Student: The target is a Tsi6 domain-containing protein from Bacteroidota, and the site is a mostly helical surface mixing charged and hydrophobic side chains.

The target sequence is: MYTDLEDNLTKKYYHEIVGKALLQAKEEYERSPDTPMNISFYNQLLDIKKTVIDHNEVYTKDEAYKKYPMAVMITRNFVAEEANIDYANMLKDIVWGISLYPTMIEE

The starting binder, a nanobody, is: QLQLVESGGGLVQAGGSLRLSCTASGSSYFEGWFRQGPGKEREFVAVILGDDSITYYVDSVKGRFTISRDNAKNTLYLQMNSLKSEDTAVYYCAAAPTDRFTRGYWGKGTRVTVSS

A model of the two together, with the target as the first chain:
């Protein structure tokens, strides 16, 4: 059961959900490698880990959404709940959290 | 609770234009249009967000559709040009009032029919 980032706003939890999202994005890509959205999401998550987590690069809210459109492009953001709703919410939280990451407490 | 009312749908010939409007009861960070064609799932069309009016479009409408908003009137627009029969759908306005994109609100939809 997914816990919203808003309810556990820590760097430790942010790293955990990025890691979980990377695993699922990799599986989605491997299952359907010809689907452009699958490789795009995986590459965006890899870049977020590199820039935000590993290199501590700082982004405003608008800069983050401009650089990482995956949270906007996941079409089920506004529709009925589905089996992948936790993954979709995780992707949205990861982008939402980018601008907050420098101010998150460690644990 | 945010309330959204769409208008501007109708019957139009292929190659024609329509402008959809969505009036909201309050302001939002994320505002967008989705559509549902006959027998299809609801799909993303366009979104506008942020203070700098960042926009995104599904590839099939790029260059033909323009999303915009008038924040003084709490009104979101979708200008649809060069319409094709594949654009036939119920168009839904959607909005998320906070910068957290996990809960959104929907309008009831406005029907667009593109005839050949």
């Amino acid at each position: 059961m997914y816990t919203d980032l808003e309810d556990n706003l820590t760097k430790k939890y942010y790293h955990e959900i990025v890691g979980k999202a990377l695993l699922q994005a990799k599986e989605e890509y491997e299952r359907s490698p010809d689907t452009p959205m699958n490789i795009s999401f995986y590459n965006q998550l890899l870049d977020i880990k590199k820039t935000v987590i590993d290199h501590n690069e700082v982004y405003t809210k608008d800069e983050a959404y401009k650089k990482y459109p995956m949270a906007v492009m996941i079409t089920r953001n506004f529709v009925a709940e589905e089996a992948n709703i936790d993954y979709a919410n995780m992707l949205k939280d990861i982008v939402w959290g980018i601008s907050l990451y420098p101010t998150m407490i460690e644990e | 609770q945010l309330q959204l009312v769409e208008s501007g749908g109708g019957l139009v010939q292929a190659g024609g234009s329509l402008r959809l409007s969505c009036t909201a009861s309050g302001s939002s960070y994320f505002e967008g249009w989705f559509r549902q064609g006959p027998g299809k799932e609801r799909e993303f069309v366009a979104v506008i967000l942020g203070d700098d009016s960042i926009t995104y479009y599904v590839d099939s409408v790029k260059g033909r559709f323009t999303i915009s908003r008038d924040n003084a009137k709490n009104t979101l627009y979708l200008q649809m040009n060069s319409l094709k029969s594949e654009d036939t759908a119920v168009y839904y306005c959607a909005a998320a009032p906070t910068d957290r994109f996990t809960r959104g609100y929907w309008g009831k939809g406005t029907r667009v029919t593109v005839s050949s």

How are its mutants judged?

Tutor: Every structure and outcome here is computed rather than measured, with each effect drawn from a comparison of predicted interfaces. Each mutant is made from the best so far, the working design, and compared with it. Numbering is sequential along each chain, with no antibody scheme.

Student: What about Y to T at position 29, with G to P at position 50?

Tutor: Y29 lies against target K61 and Y65 and hydrogen-bonds to target D62, which G50 only grazes. Predicted affinity decreases, and the mutant has no reliable placement. Threonine may be too short, or proline may strain the backbone; the pair cannot tell us which.

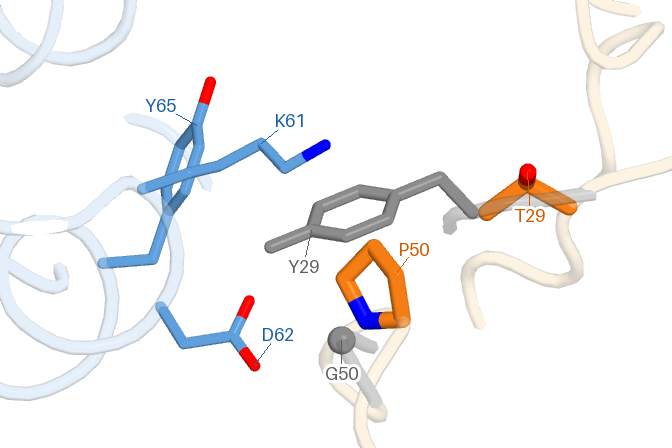
Y to T at position 29 and G to P at position 50, overlaid on the earlier pose, with old side chains gray, new ones orange and target K61, D62 and Y65 blue. These views use one predicted model apiece and draw its polar contacts as dashes; the discussion ignores those that don't recur across predictions.

Student: And L to I at position 49, with T to R at position 102?

Tutor: L49 rests on target Y65, while T102 just brushes target K92 and D93. This mutant is more likely to bind, by the model, and becomes the working design. I49 keeps the Y65 contact, and R102 forms salt bridges with target D4 and D93 and leans on N89. A long, positive side chain plausibly suits this acidic patch, though neither replacement is tested alone.

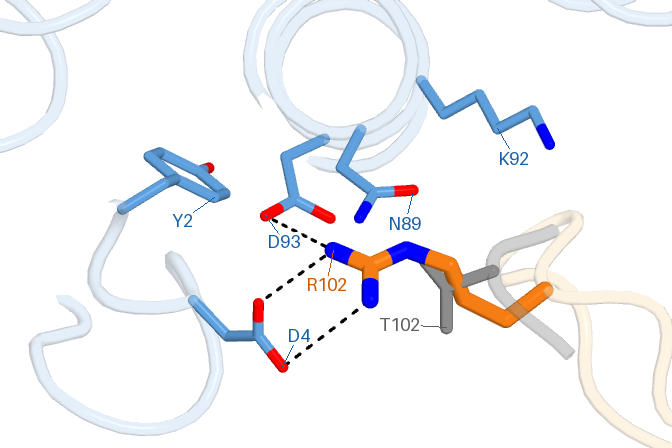
T to R at position 102, with target Y2, D4, N89, K92 and D93.

Student: What about R to P at position 100, with R to F at position 103?

Tutor: R100 makes salt bridges with target D4, E6 and D93 and presses against E6 and W96; R103 has no lasting contact. The predicted loss is large, and the binder's position becomes uncertain. Losing those bridges is a likely cause, but proline's rigidity or F103 could contribute.

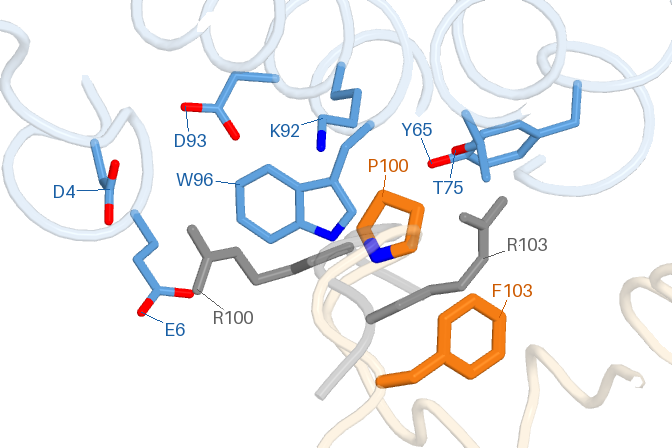
R to P at position 100 and R to F at position 103, with target D4, E6, D93 and W96.

Student: How does F to Y at position 101 fare?

Tutor: F101 sits against target A71 and V72, with a backbone hydrogen bond to target K92. Predicted affinity decreases sharply, leaving no trustworthy pose. Tyrosine adds only a hydroxyl, so I infer that this hydrophobic spot has little room or tolerance for a polar group.

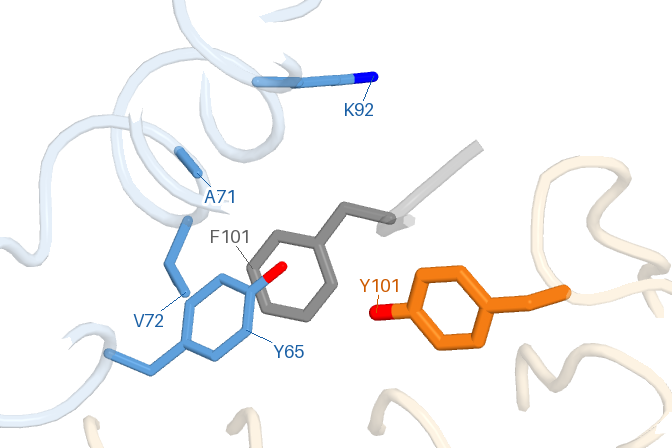
F to Y at position 101, overlaid on the earlier pose beside target Y65, A71, V72 and K92.

Student: And R to L at position 100?

Tutor: This changes only the arginine that pairs with target D4, E6 and D93 and touches W96. It is predicted to be very harmful, and the complex cannot be placed with confidence. Leucine offers hydrocarbon but no charge, suggesting that arginine's charge and reach matter here.

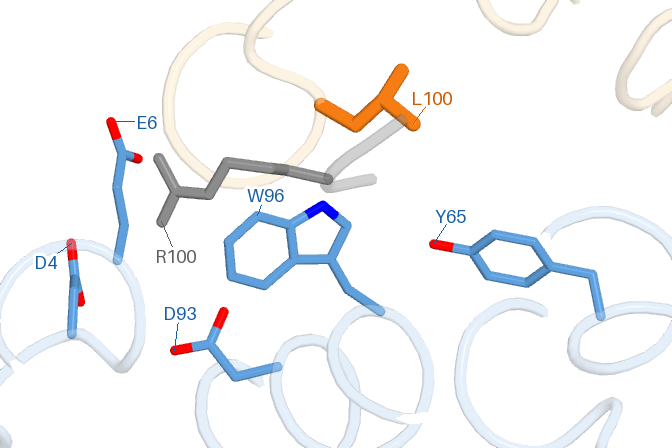
R to L at position 100, overlaid on the earlier pose beside target D4, E6, D93 and W96.

Student: What happens with Y to K at position 29 and I to M at position 49?

Tutor: Both old residues touch target Y65, and Y29 also meets target K61 and D62. The mutant is far less likely to bind, by the model, and has no dependable pose. Lysine lacks the ring and might be repelled by target K61, though methionine may share the blame.

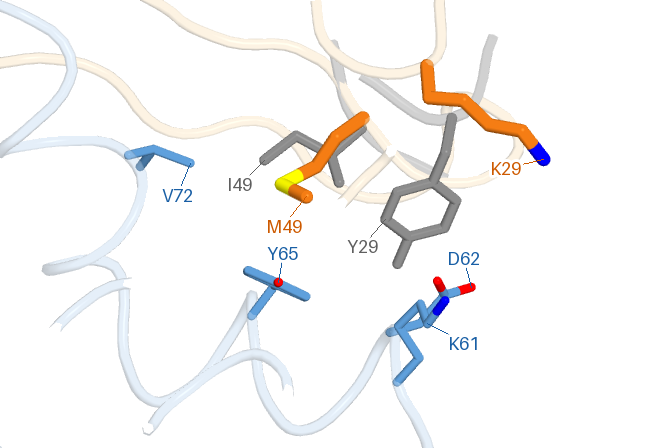
Y to K at position 29 and I to M at position 49, with target K61, D62, Y65 and V72.

Student: What about D to I at position 99?

Tutor: D99 nestles against target K61 in a salt bridge, hydrogen-bonds to target W96, and has a backbone hydrogen bond with target Y65. A large predicted loss follows, with no clear bound arrangement. Isoleucine can make neither polar side-chain interaction, which probably explains it.

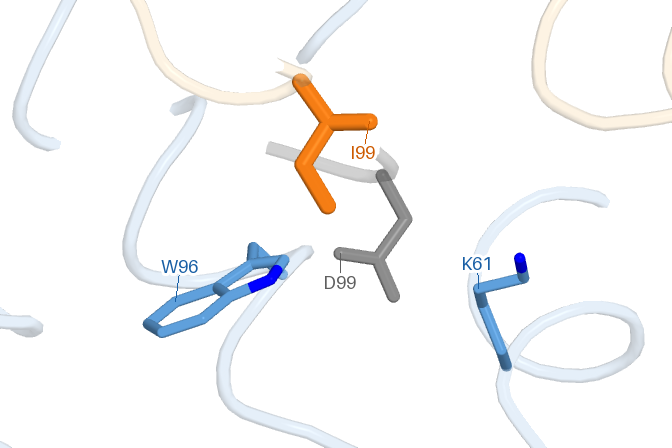
D to I at position 99, with target K61 and W96.

Student: And D to E at position 52, with R to F at position 103?

Tutor: D52 touches target D62 and makes a backbone hydrogen bond with it, despite their shared negative charge. R103 still lacks a steady partner. Predicted affinity increases, so both replacements join the working design. E52 keeps the same contacts, including the charge conflict, and F103 finds no regular contact. Binder Y29 gains a hydrogen bond to the backbone of target D62, but contacts at the replaced positions do not explain the gain.

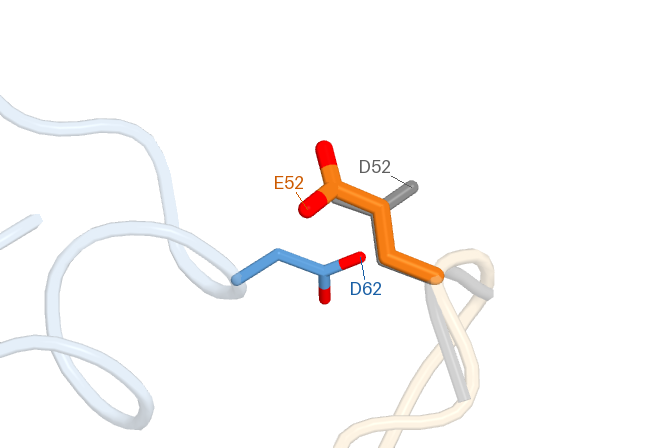
D to E at position 52, with target D62.

Student: How about I to A at position 54, with Y to V at position 56?

Tutor: I54 lies across target D62 and K66. Y56 hydrogen-bonds to the backbone of target Y65 and K66 and covers P69 and V72. Together the replacements are predicted to be very harmful, and no convincing pose emerges. Both shorten side chains, perhaps leaving this stretch of helix poorly covered.

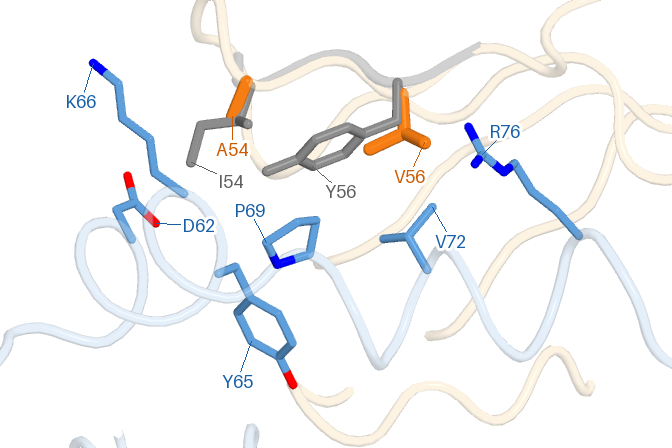
I to A at position 54 and Y to V at position 56, overlaid on the earlier pose beside target D62, Y65, K66, P69 and V72.

Student: What does F to I at position 30 do?

Tutor: F30 rests against target Y65. The replacement is predicted to be helpful and is carried into the working design. I30 still touches Y65, and binder F101 now also meets that tyrosine and forms a backbone hydrogen bond with it. The smaller side chain may let the neighbouring loop settle closer.

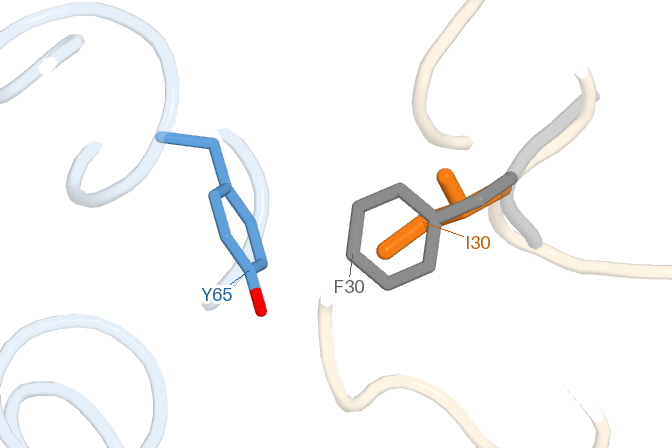
F to I at position 30, with target Y65.

Student: And Y to N at position 29?

Tutor: Y29 lies against target K61 and Y65 and now hydrogen-bonds to both the side chain and backbone of target D62. Predicted affinity decreases greatly. N29 holds no stable contact. Binder Y56 and D99 lose their hydrogen bonds to target K66 and W96, respectively, although binder F103 reaches target T75. A short polar side chain apparently cannot substitute for tyrosine's ring and reach.

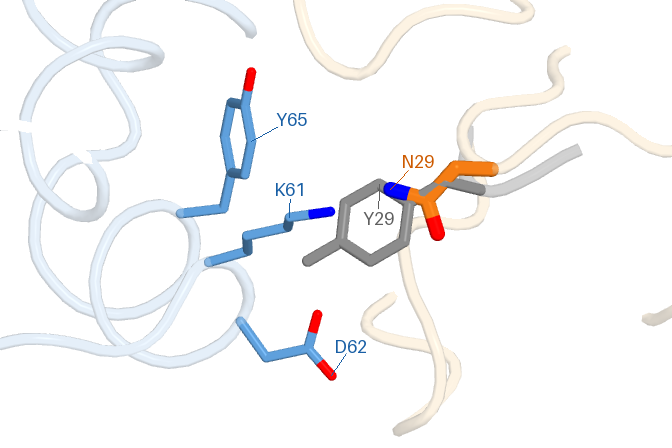
Y to N at position 29, with target K61, D62 and Y65.

Student: What does D to I at position 99 do in the current working design?

Tutor: D99 has the same target partners as before, K61, Y65 and W96. Again the mutant is much less likely to bind, by the model, and its placement is unresolved. The intervening replacements do not seem to make the carboxylate dispensable.

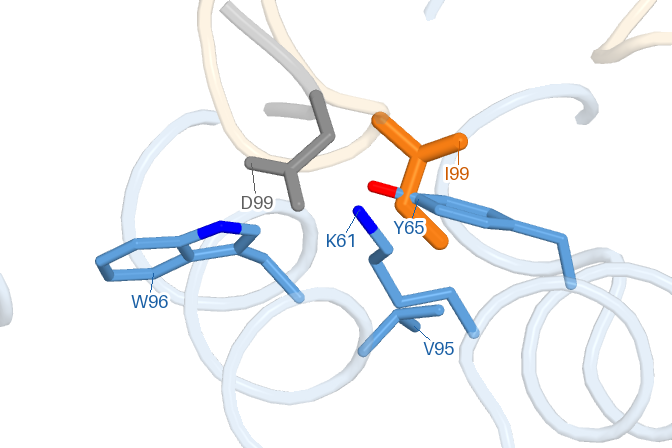
D to I at position 99, overlaid on the earlier pose beside target K61, Y65, V95 and W96.

Student: What about Y to L at position 56?

Tutor: Y56 bonds to the target backbone at Y65 and K66 while touching P69 and V72. The result is a large predicted loss. L56 touches Y65 and K66 without those hydrogen bonds, and the binder shifts. Its Y29 loses hold of target D62 and Y65, while its F101 picks up target K92. Tyrosine at 56 probably helps set the whole binder's orientation.

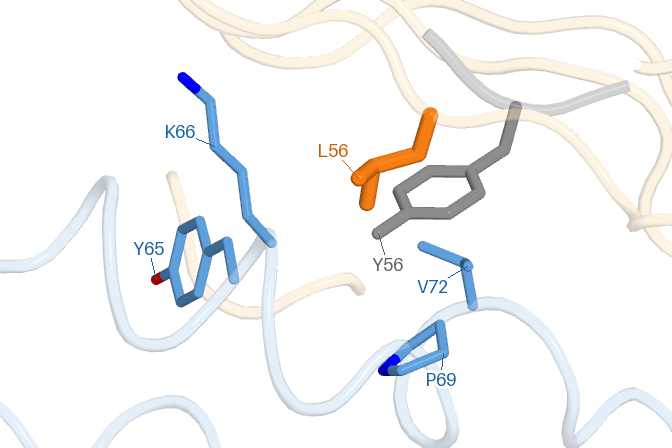
Y to L at position 56, with target Y65, K66, P69 and V72.

Student: And F to L at position 101, with R to G at position 102?

Tutor: F101 now contacts target Y65, A71, V72 and T75. R102 bridges to target D4 and D93, touches N89 and hydrogen-bonds to its backbone. Predicted affinity decreases steeply, with no credible pose to inspect. Losing the ring, losing the charge and loosening the loop with glycine could all contribute.

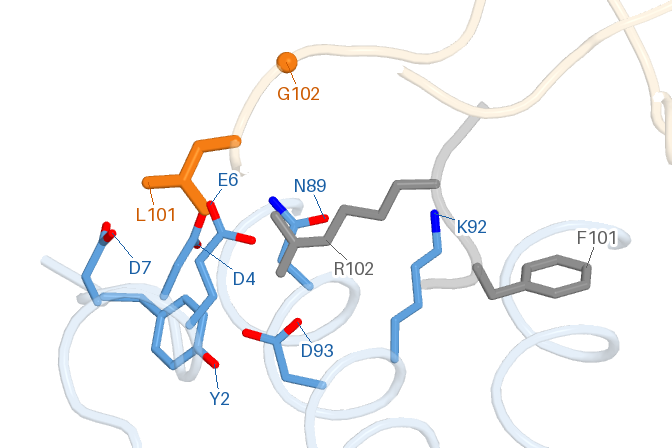
F to L at position 101 and R to G at position 102, overlaid on the earlier pose beside target D4, N89, K92 and D93.

Student: How about D to V at position 99, with R to K at position 102?

Tutor: D99 engages target K61, Y65 and W96, and R102 engages target D4, N89 and D93. This pair is predicted to be strongly harmful. V99 touches K61 and W96 and keeps the backbone bond to Y65, but loses the salt bridge and the hydrogen bond to W96. K102 retains both bridges but leaves N89. Elsewhere, binder I30, F44 and Y57 lose contacts. The missing carboxylate is a likely cause, given the isoleucine mutants, but lysine's share is unknown.

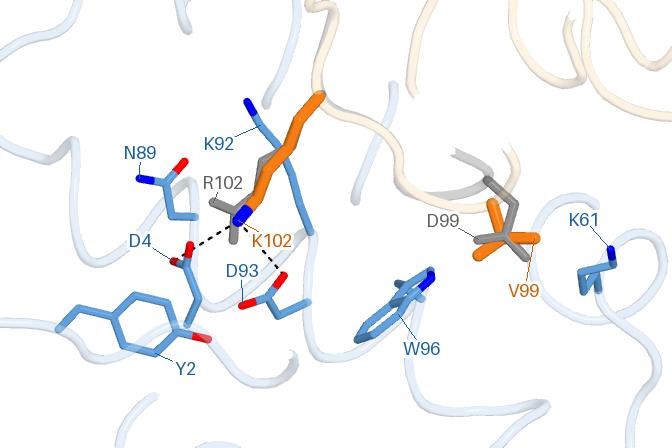
D to V at position 99 and R to K at position 102, with target D4, K61, N89, D93 and W96.

Student: What happens with Y to F at position 56 and F to N at position 101?

Tutor: Y56 bonds to the target backbone and covers P69 and V72, while F101 spans target Y65, A71, V72 and T75. By the model, binding becomes far less likely. F56 keeps its ring contacts but has no hydroxyl for those bonds. N101 hydrogen-bonds to the backbone of target A71 but gives up phenylalanine's packing. Either loss could matter.

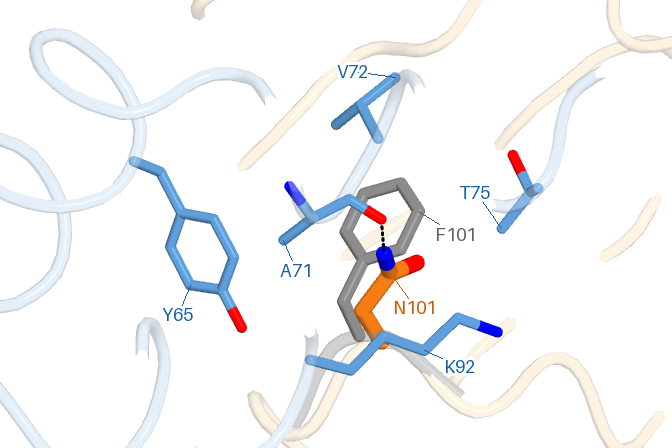
F to N at position 101, with target Y65, A71, V72, T75 and K92.

Student: And I to H at position 54?

Tutor: I54 touches target D62 and K66. There is a predicted loss, and H54 retains only K66. Binder E52 stops packing against target D62, and binder Y56 and D99 lose hydrogen bonds to target K66 and W96, respectively. The flat, polar ring may fit less snugly and unsettle its neighbours.

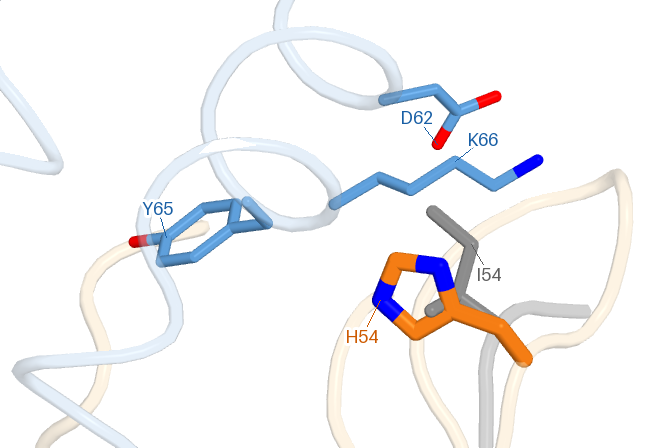
I to H at position 54, with target D62, Y65 and K66.

Student: Which design ranks highest overall?

Tutor: The one carrying I30, I49, E52, R102 and F103. By the model, it is far more likely to bind than the start, and its interface is predicted with confidence.

Its sequence is: QLQLVESGGGLVQAGGSLRLSCTASGSSYIEGWFRQGPGKEREFVAVIIGDESITYYVDSVKGRFTISRDNAKNTLYLQMNSLKSEDTAVYYCAAAPTDRFRFGYWGKGTRVTVSS

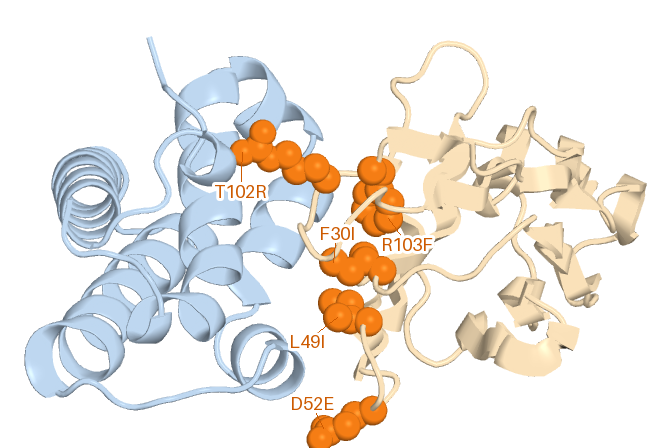
The whole final complex, with the target pale blue, the binder pale orange and side chains that differ from the start as orange spheres.

Student: So what does this target want from a binder?

Tutor: The predictions favor matched charges around a hydrophobic centre. On the binder, that means an acid at 99 for target K61 and W96, and arginines at 100 and 102 for the acidic patch of target D4, E6 and D93. They favor tyrosines at 29 and 56, which combine ring packing with hydrogen bonds, and phenylalanine at 101 against target Y65, A71, V72 and T75. Isoleucine suits binder positions 30 and 54. Support for I49, E52, R102 and F103 comes only from paired replacements, so their individual value is less certain.

The predictions disfavor trading the charges at 99 or 100 for hydrophobic side chains, removing the rings at 29 or 56, adding a hydroxyl at 101, and putting histidine at 54.